The binder covered a largely helical patch on a monooxygenase from Actinomycetes, whose sequence here may be one domain of the enzyme. Two helical stretches of the target made up most of this surface. Their alanines offered little bulk, leaving room for a partner to lie close, while a tryptophan, prolines and histidines supplied rings to rest against.

Target sequence: MTLLQVNYERALPHDDEEQATALRHAAQAISGLPGLIWKIWLYDDDAHVAGGLYLFDSEANARRWGDGPMETALGSHPGIGRIDKRYFAVDAELSAVTGAQPTLAPAPLAARSGGS

The starting design was a minibinder of 66 residues: SLEELEAEFRRETAGNEGLRAFYEEQRRAAERRGSRAAVRRALLSYVEAFLPDREDFARAIRELEQ

A model of the two together, with the target as the first chain:
Amino acid sequence: MTLLQVNYERALPHDDEEQATALRHAAQAISGLPGLIWKIWLYDDDAHVAGGLYLFDSEANARRWGDGPMETALGSHPGIGRIDKRYFAVDAELSAVTGAQPTLAPAPLAARSGGS
Amino acid sequence: SLEELEAEFRRETAGNEGLRAFYEEQRRAAERRGSRAAVRRALLSYVEAFLPDREDFARAIRELEQ
Repeated sequence: MTLLQVNYERALPHDDEEQATALRHAAQAISGLPGLIWKIWLYDDDAHVAGGLYLFDSEANARRWGDGPMETALGSHPGIGRIDKRYFAVDAELSAVTGAQPTLAPAPLAARSGGS
Repeated sequence: SLEELEAEFRRETAGNEGLRAFYEEQRRAAERRGSRAAVRRALLSYVEAFLPDREDFARAIRELEQ
């Protein structure tokens, strides 16, 4: 399993109405990405940073989204600046010791995007 | 043509209203820049991300000259 960590500069606050509507549509679309298990959406309005933690079933599926398509879609929105991304393998054994489900990343959040 | 390929994308993704809305927002943004090339890039990006099994589709989009 592969975790894609994305951080990017974002000028508008998380609750900007037009941005929030676009992000809801993005969330609905992203929920259908091949191989996506879940995404946790993150923001820090004071720092003008937003981002997310994507858990994919494979590196190939993570890179298919993260290496081009994600950057193109994100960069088309107003107020979006530098995008930083990293790919991580998940340490399943250590993650289990700290209470992660077999399918969950070691990310600090236990919540599942898209819910089930 | 670009229009025909867009119609195909809309058919392939008809069951995902969020994806449709996400694409149309990006397409409108690209269209405001006044460039069919920007619209083509948006469509290609979405096919690559959401329809990875359709390499024939992605290739057809890349081969458009406009």

Binding was never measured, and every structure and outcome described here came from computational prediction. The starting design, which could not be placed on the target with confidence, served as the first baseline. Each step edited the baseline, and a variant replaced it only when predicted to bind better.

Step 1 was L19P, in the binder's second helix. Relative to the baseline, predicted affinity for the target was lowered. Neither version had a reliable placement, so no contacts explained the loss. Proline lacks the backbone amide hydrogen used in helical hydrogen bonding and may have disturbed the helix. Leucine stayed.

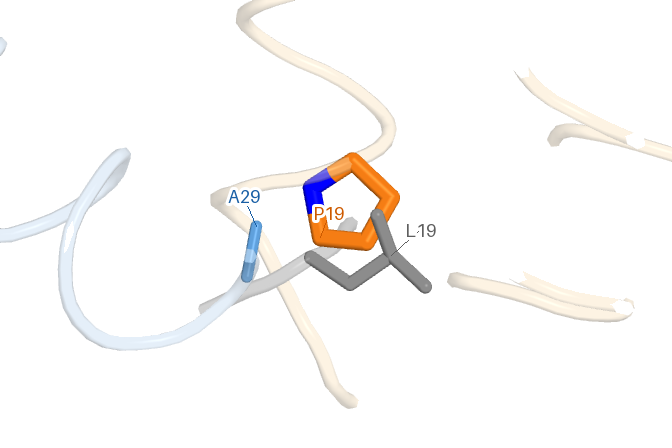
The L19P edit near target A29, with the old side chain in gray, the new one in orange and the target residue in blue. Dashes in these pictures mark polar contacts in a single prediction; the text counts only contacts that most of the models share.

With P52V in step 2, the modelled association with the target seemed to hold. The baseline had no dependable contacts for comparison, but the new valine, in the loop after the binder's third helix, lay against target P34 and R64. A small nonpolar side chain could evidently sit at that edge of the site, though without a clear advantage, and the edit was not kept.

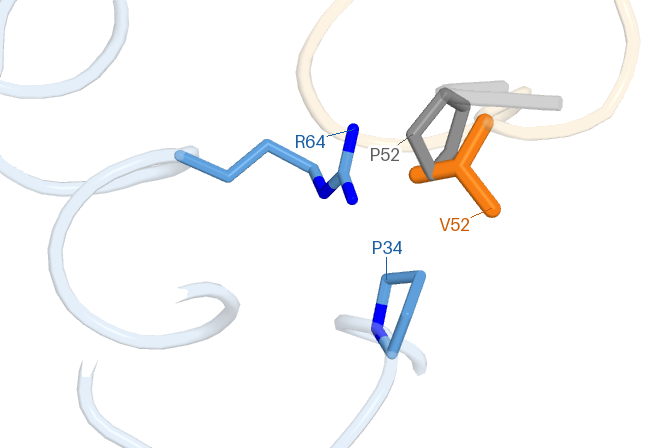
The P52V edit with target P34 and R64.

The F22A variant of step 3, set against the baseline, was predicted to be a stronger binder. Trimming this second-helix phenyl ring to a methyl group gave the binder a defined position on the target, with the alanine touching target H25. Since alanine offers little surface of its own, the likely benefit was relief from a ring that fitted poorly among its neighbours at this stage. F22A entered the baseline.

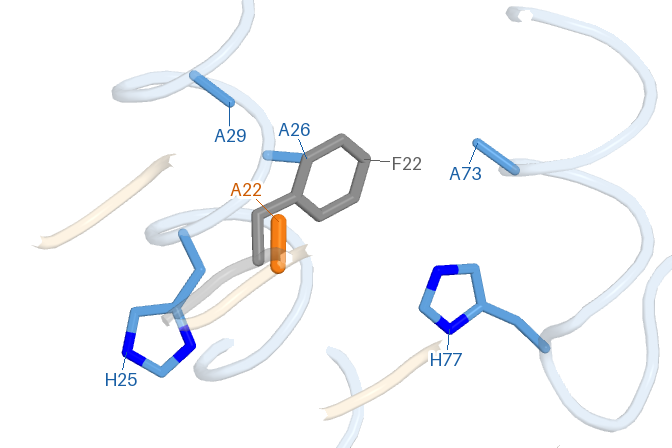
The F22A edit with target H25, A26, A29, A73 and H77.

Step 4 tried A22Y at the same position, and predicted affinity fell below that of the baseline. Where alanine had met target H25, tyrosine left the binder without a trustworthy placement. This echoed the original phenylalanine and suggested that an aromatic ring was hard to accommodate with the rest of the binder as it then stood. Alanine was retained.

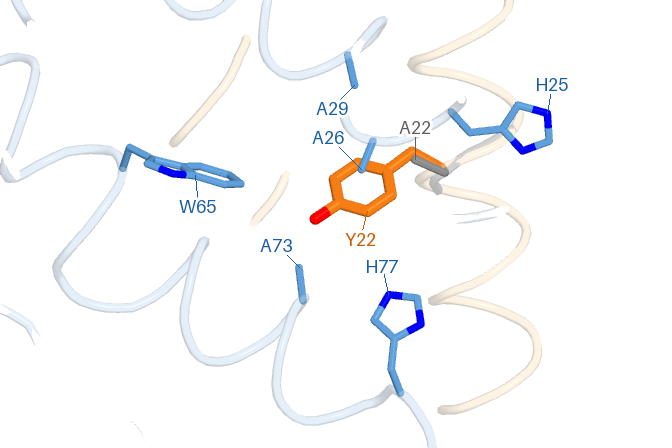
The A22Y edit with target H25, A26, A29, W65, A73 and H77.

With A42V in step 5, the computed association seemed to deteriorate sharply. Binder A42, in the third helix, had made no consistent contact with the target, and the valine variant could not be placed reliably. No direct contact accounted for so large a loss, though the branched side chain may have upset the packing of the binder's own helices in this sequence. The edit was dropped.

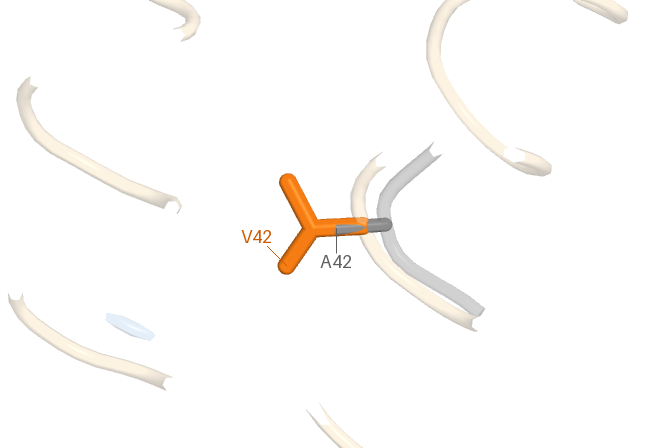
The A42V edit, with no target residue near enough to be drawn.

In step 6, the variant combining A22Y, E25I and Y46N was a stronger predicted binder than the baseline. Alanine at binder position 22 had reached only target H25, whereas tyrosine spread across target H25, A26, A29, A73 and H77 and hydrogen-bonded to H77. A turn along the second helix, isoleucine kept the glutamate's packing against target A22 and H25 but gave up its hydrogen bond to H25. In the third helix, binder Y46 had only grazed target A73, and asparagine made no lasting contact. Elsewhere, binder A29 gained contact with target S76, and binder S45 with target T72.

All three edits were carried forward, and none could take the credit alone. Because A22Y by itself had hurt the same baseline, its effect apparently depended on its companions. One possibility was that removing the large ring at position 46 made room for one at position 22.

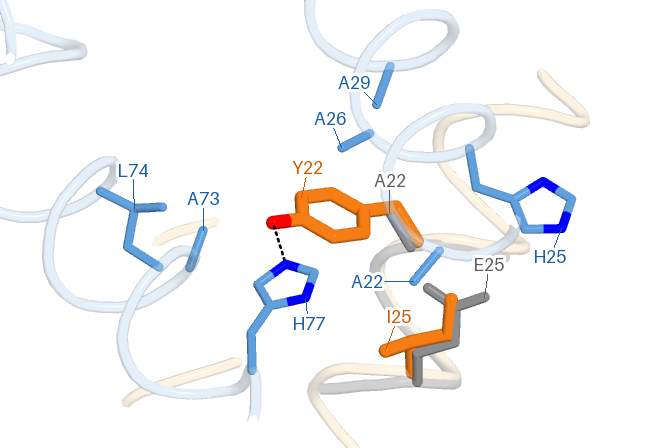
The A22Y and E25I edits with target A22, H25, A26, A29, A73, L74 and H77.

In step 7, predicted binding by the Q26F variant trailed far behind that of the baseline. The second-helix glutamine had rested against target A73 and S76, and with phenylalanine no convincing complex emerged. A rigid ring was probably too bulky for a spot that suited a flexible, polar side chain beside a serine. Glutamine stayed.

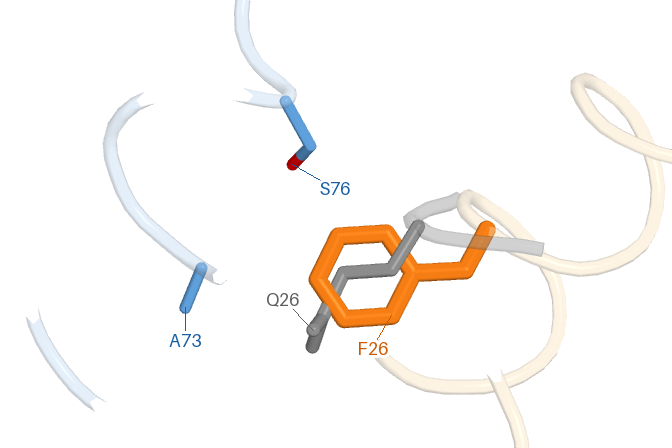
The Q26F edit with target A73 and S76.

Step 8 introduced I25T, which lowered predicted affinity relative to the baseline. Isoleucine had covered target A22 and H25, while threonine merely brushed target H77. Nearby, binder Y22 picked up target W65 but lost its hydrogen bond to target H77. The smaller, more polar residue seemed to give up useful packing and let its neighbour shift, and it was not adopted.

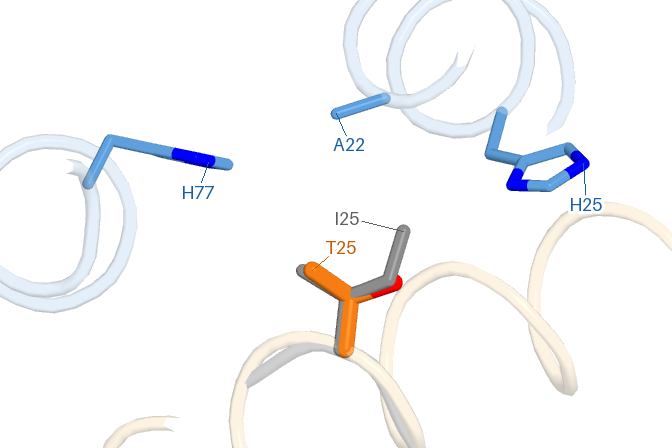
The I25T edit with target A22, H25 and H77.

With N46L in step 9, the modelled association seemed to weaken. Neither residue at this third-helix position touched the target consistently, so the effect appeared indirect. Binder F50 gained contact with target I30, but binder Y22 lost both its packing against target H25 and its hydrogen bond to target H77. A larger, more hydrophobic residue at position 46 may have changed how the helices sat on the surface. Asparagine remained.

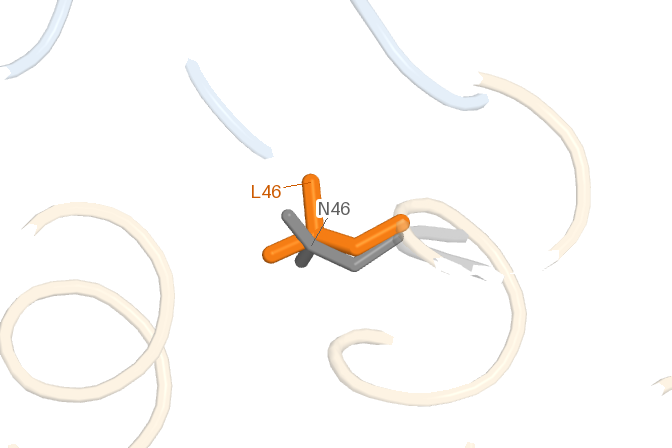
The N46L edit, with no target residue close enough to appear.

The I25S variant of step 10, set against the baseline, was a weaker binder in the prediction. Serine did not maintain the isoleucine's contacts with target A22 and H25. Binder Y22 also lost target A73 and the hydrogen bond to target H77, and binder Q26 came away from target S76. Taken with threonine, this suggested that position 25 needed enough length to reach the target and steady the second helix. Isoleucine was kept.

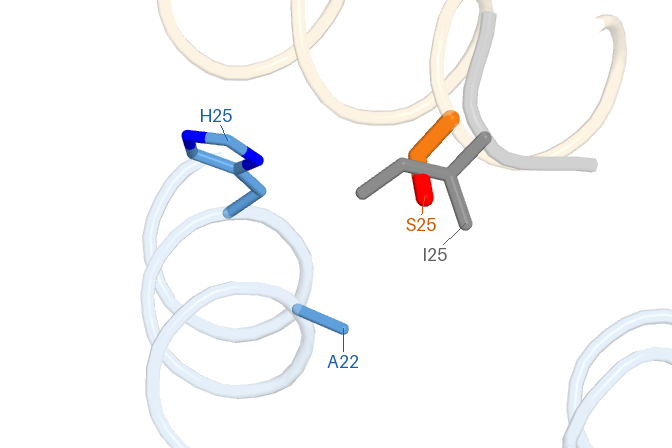
The I25S edit with target A22 and H25.

In step 11, predicted binding by the F57L variant surpassed that of the baseline. Position 57 lay in the binder's fourth helix, where neither phenylalanine nor leucine made regular contact with the target. The interface therefore did not explain the gain, although a smaller hydrophobic residue might have eased packing within the binder. F57L joined the baseline.

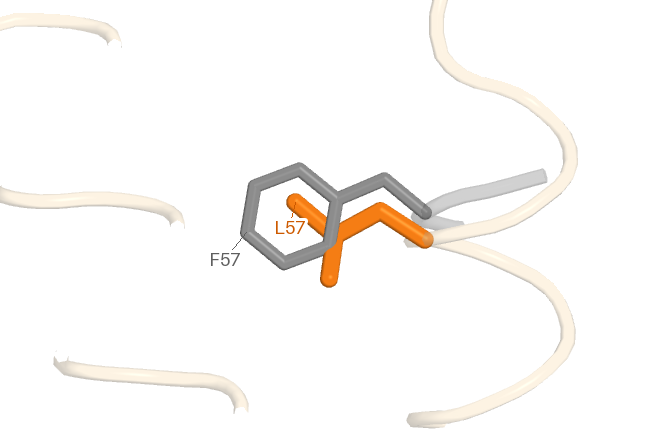
The F57L edit, with no target residue within drawing range.

Step 12 combined I25L, E48L and A49D, and predicted affinity dropped far below that of the baseline. Beforehand, binder I25 had lain against target A22 and H25. In the third helix, E48 had skimmed target R64 and P69, and A49 had nestled against target W65 and P69. The variant had no credible placement. Pressing a charged aspartate against tryptophan and proline rings was a plausible cause, but either leucine could also have contributed. None of the edits was kept.

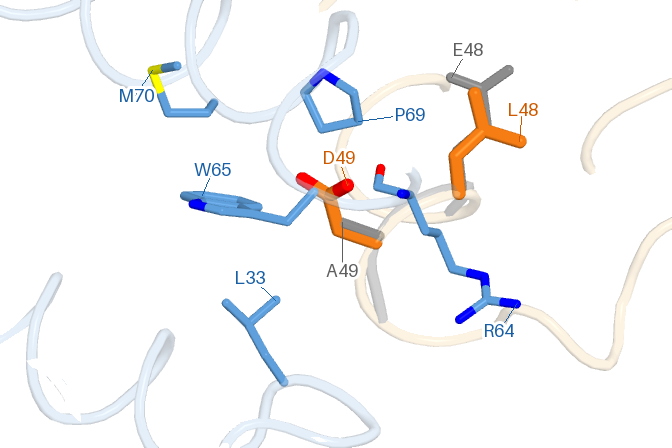
The A49D and E48L edits, laid onto the earlier design's pose, with target L33, R64, W65, P69 and M70.

With A42V, tried again in step 13, the computed association seemed to improve. Alanine and valine both made only glancing contact with target T72, so contacts did not explain the difference. The same edit had been very damaging in step 5, but binder positions 22, 25, 46 and 57 had since changed, perhaps leaving space that valine could usefully fill. This time A42V was carried forward.

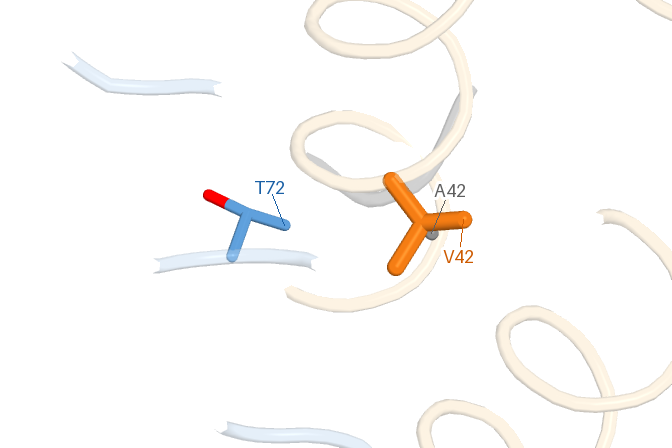
The A42V edit with target T72.

In step 14, the variant carrying T13I, Y22F and I25E was predicted to bind about as well as the baseline. Position 13, in the first helix, had no stable contact with the target in either form. Binder Y22 had by now been hydrogen-bonding to both target H77 and the backbone of target A73. Phenylalanine lost those bonds and the H77 contact, kept target H25, A26, A29 and A73, and added target W65. Glutamate preserved the packing against target A22 and H25 and restored a hydrogen bond to H25.

Gains and losses may have cancelled, and the baseline was unchanged. Notably, F22 and E25 were the binder's starting residues. Their adequacy here suggested that much of the progress had come from the surrounding positions.

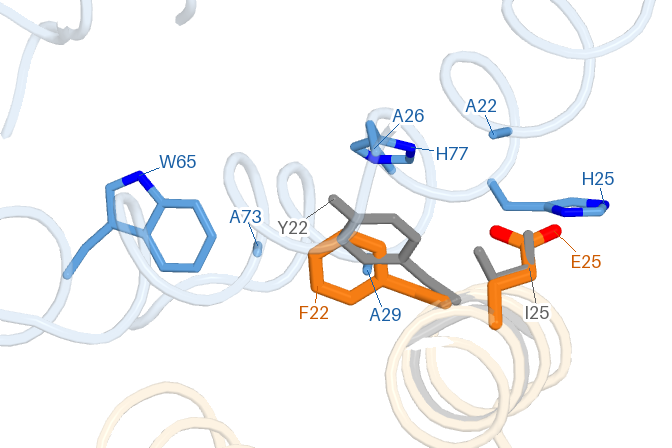
The Y22F and I25E edits with target A22, H25, A26, A29, W65, A73 and H77.

In step 15, modelled binding by the F50D variant fell well short of the baseline's. The phenylalanine, near the end of the third helix, had pressed against target A29, L33 and W65, and with aspartate the binder could no longer be positioned reliably. The large loss probably reflected both the removal of a broad nonpolar contact and the cost of stripping water from a carboxylate on a hydrophobic patch. Phenylalanine stayed.

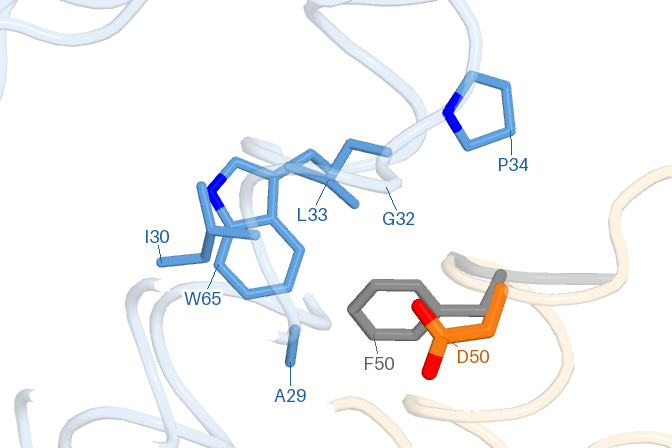
The F50D edit, laid onto the earlier design's pose, with target A29, I30, G32, L33, P34 and W65.

Step 16 was A49K. Relative to the baseline, predicted affinity was greatly lowered. The alanine's methyl group had fitted against target W65 and P69, whereas lysine yielded no well-defined complex. Variants with either charge at this position had now fared badly, although only lysine was tested alone. The likely reading was that this close, nonpolar approach had little tolerance for added bulk or charge. The edit was discarded.

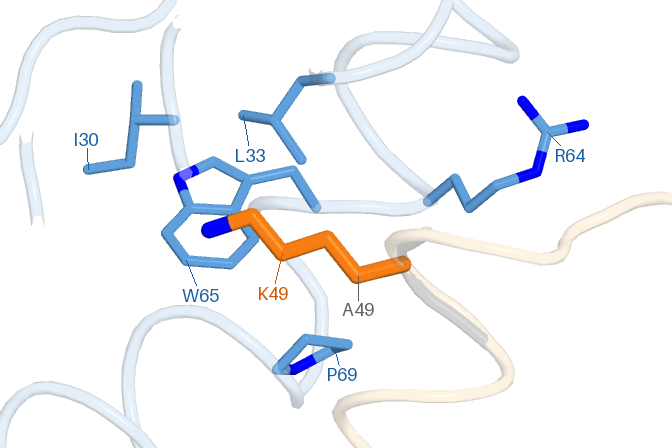
The A49K edit, laid onto the earlier design's pose, with target I30, L33, R64, W65 and P69.

The best design overall was the one from step 13, which differed from the start by F22Y, E25I, A42V, Y46N and F57L. It was predicted to bind far better than the starting design, and its interface was modelled with confidence.

Its sequence was: SLEELEAEFRRETAGNEGLRAYYEIQRRAAERRGSRAAVRRVLLSNVEAFLPDREDLARAIRELEQ

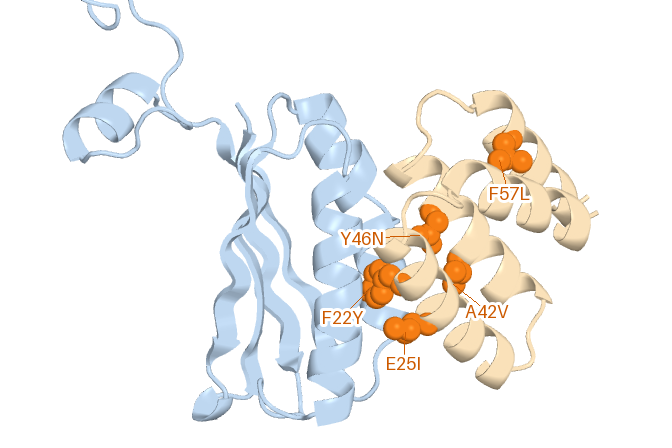
The whole final complex, with the target in pale blue, the binder in pale orange and the side chains that differ from the start as orange spheres.

For this target, the predictions favored two binder helices laid close against a mostly nonpolar surface. On the second helix, they favored an aromatic ring at position 22 spanning target H25, A26, A29 and A73, provided the rest of the binder accommodated it. Tyrosine added hydrogen bonds to target H77 and the A73 backbone, though a phenylalanine variant with other edits did as well. Position 25 needed the reach to cover target A22 and H25, as isoleucine and glutamate did, and glutamine suited position 26 beside target A73 and S76. Binder L19, A21 and A29 completed this face.

On the third helix, the predictions favored a small alanine at position 49 against target W65 and P69, and a large hydrophobic ring at position 50 against target A29, L33 and W65. These were flanked by binder S45 on target P69 and T72, and by the binder's loop residue P52 on target P34 and R64. Asparagine at 46, leucine at 57 and valine at 42 were preferred despite little or no target contact, the valine only after other positions had changed. The predictions argued against proline at 19, short polar residues at 25, phenylalanine at 26, leucine at 46 and charged side chains at 49 or 50.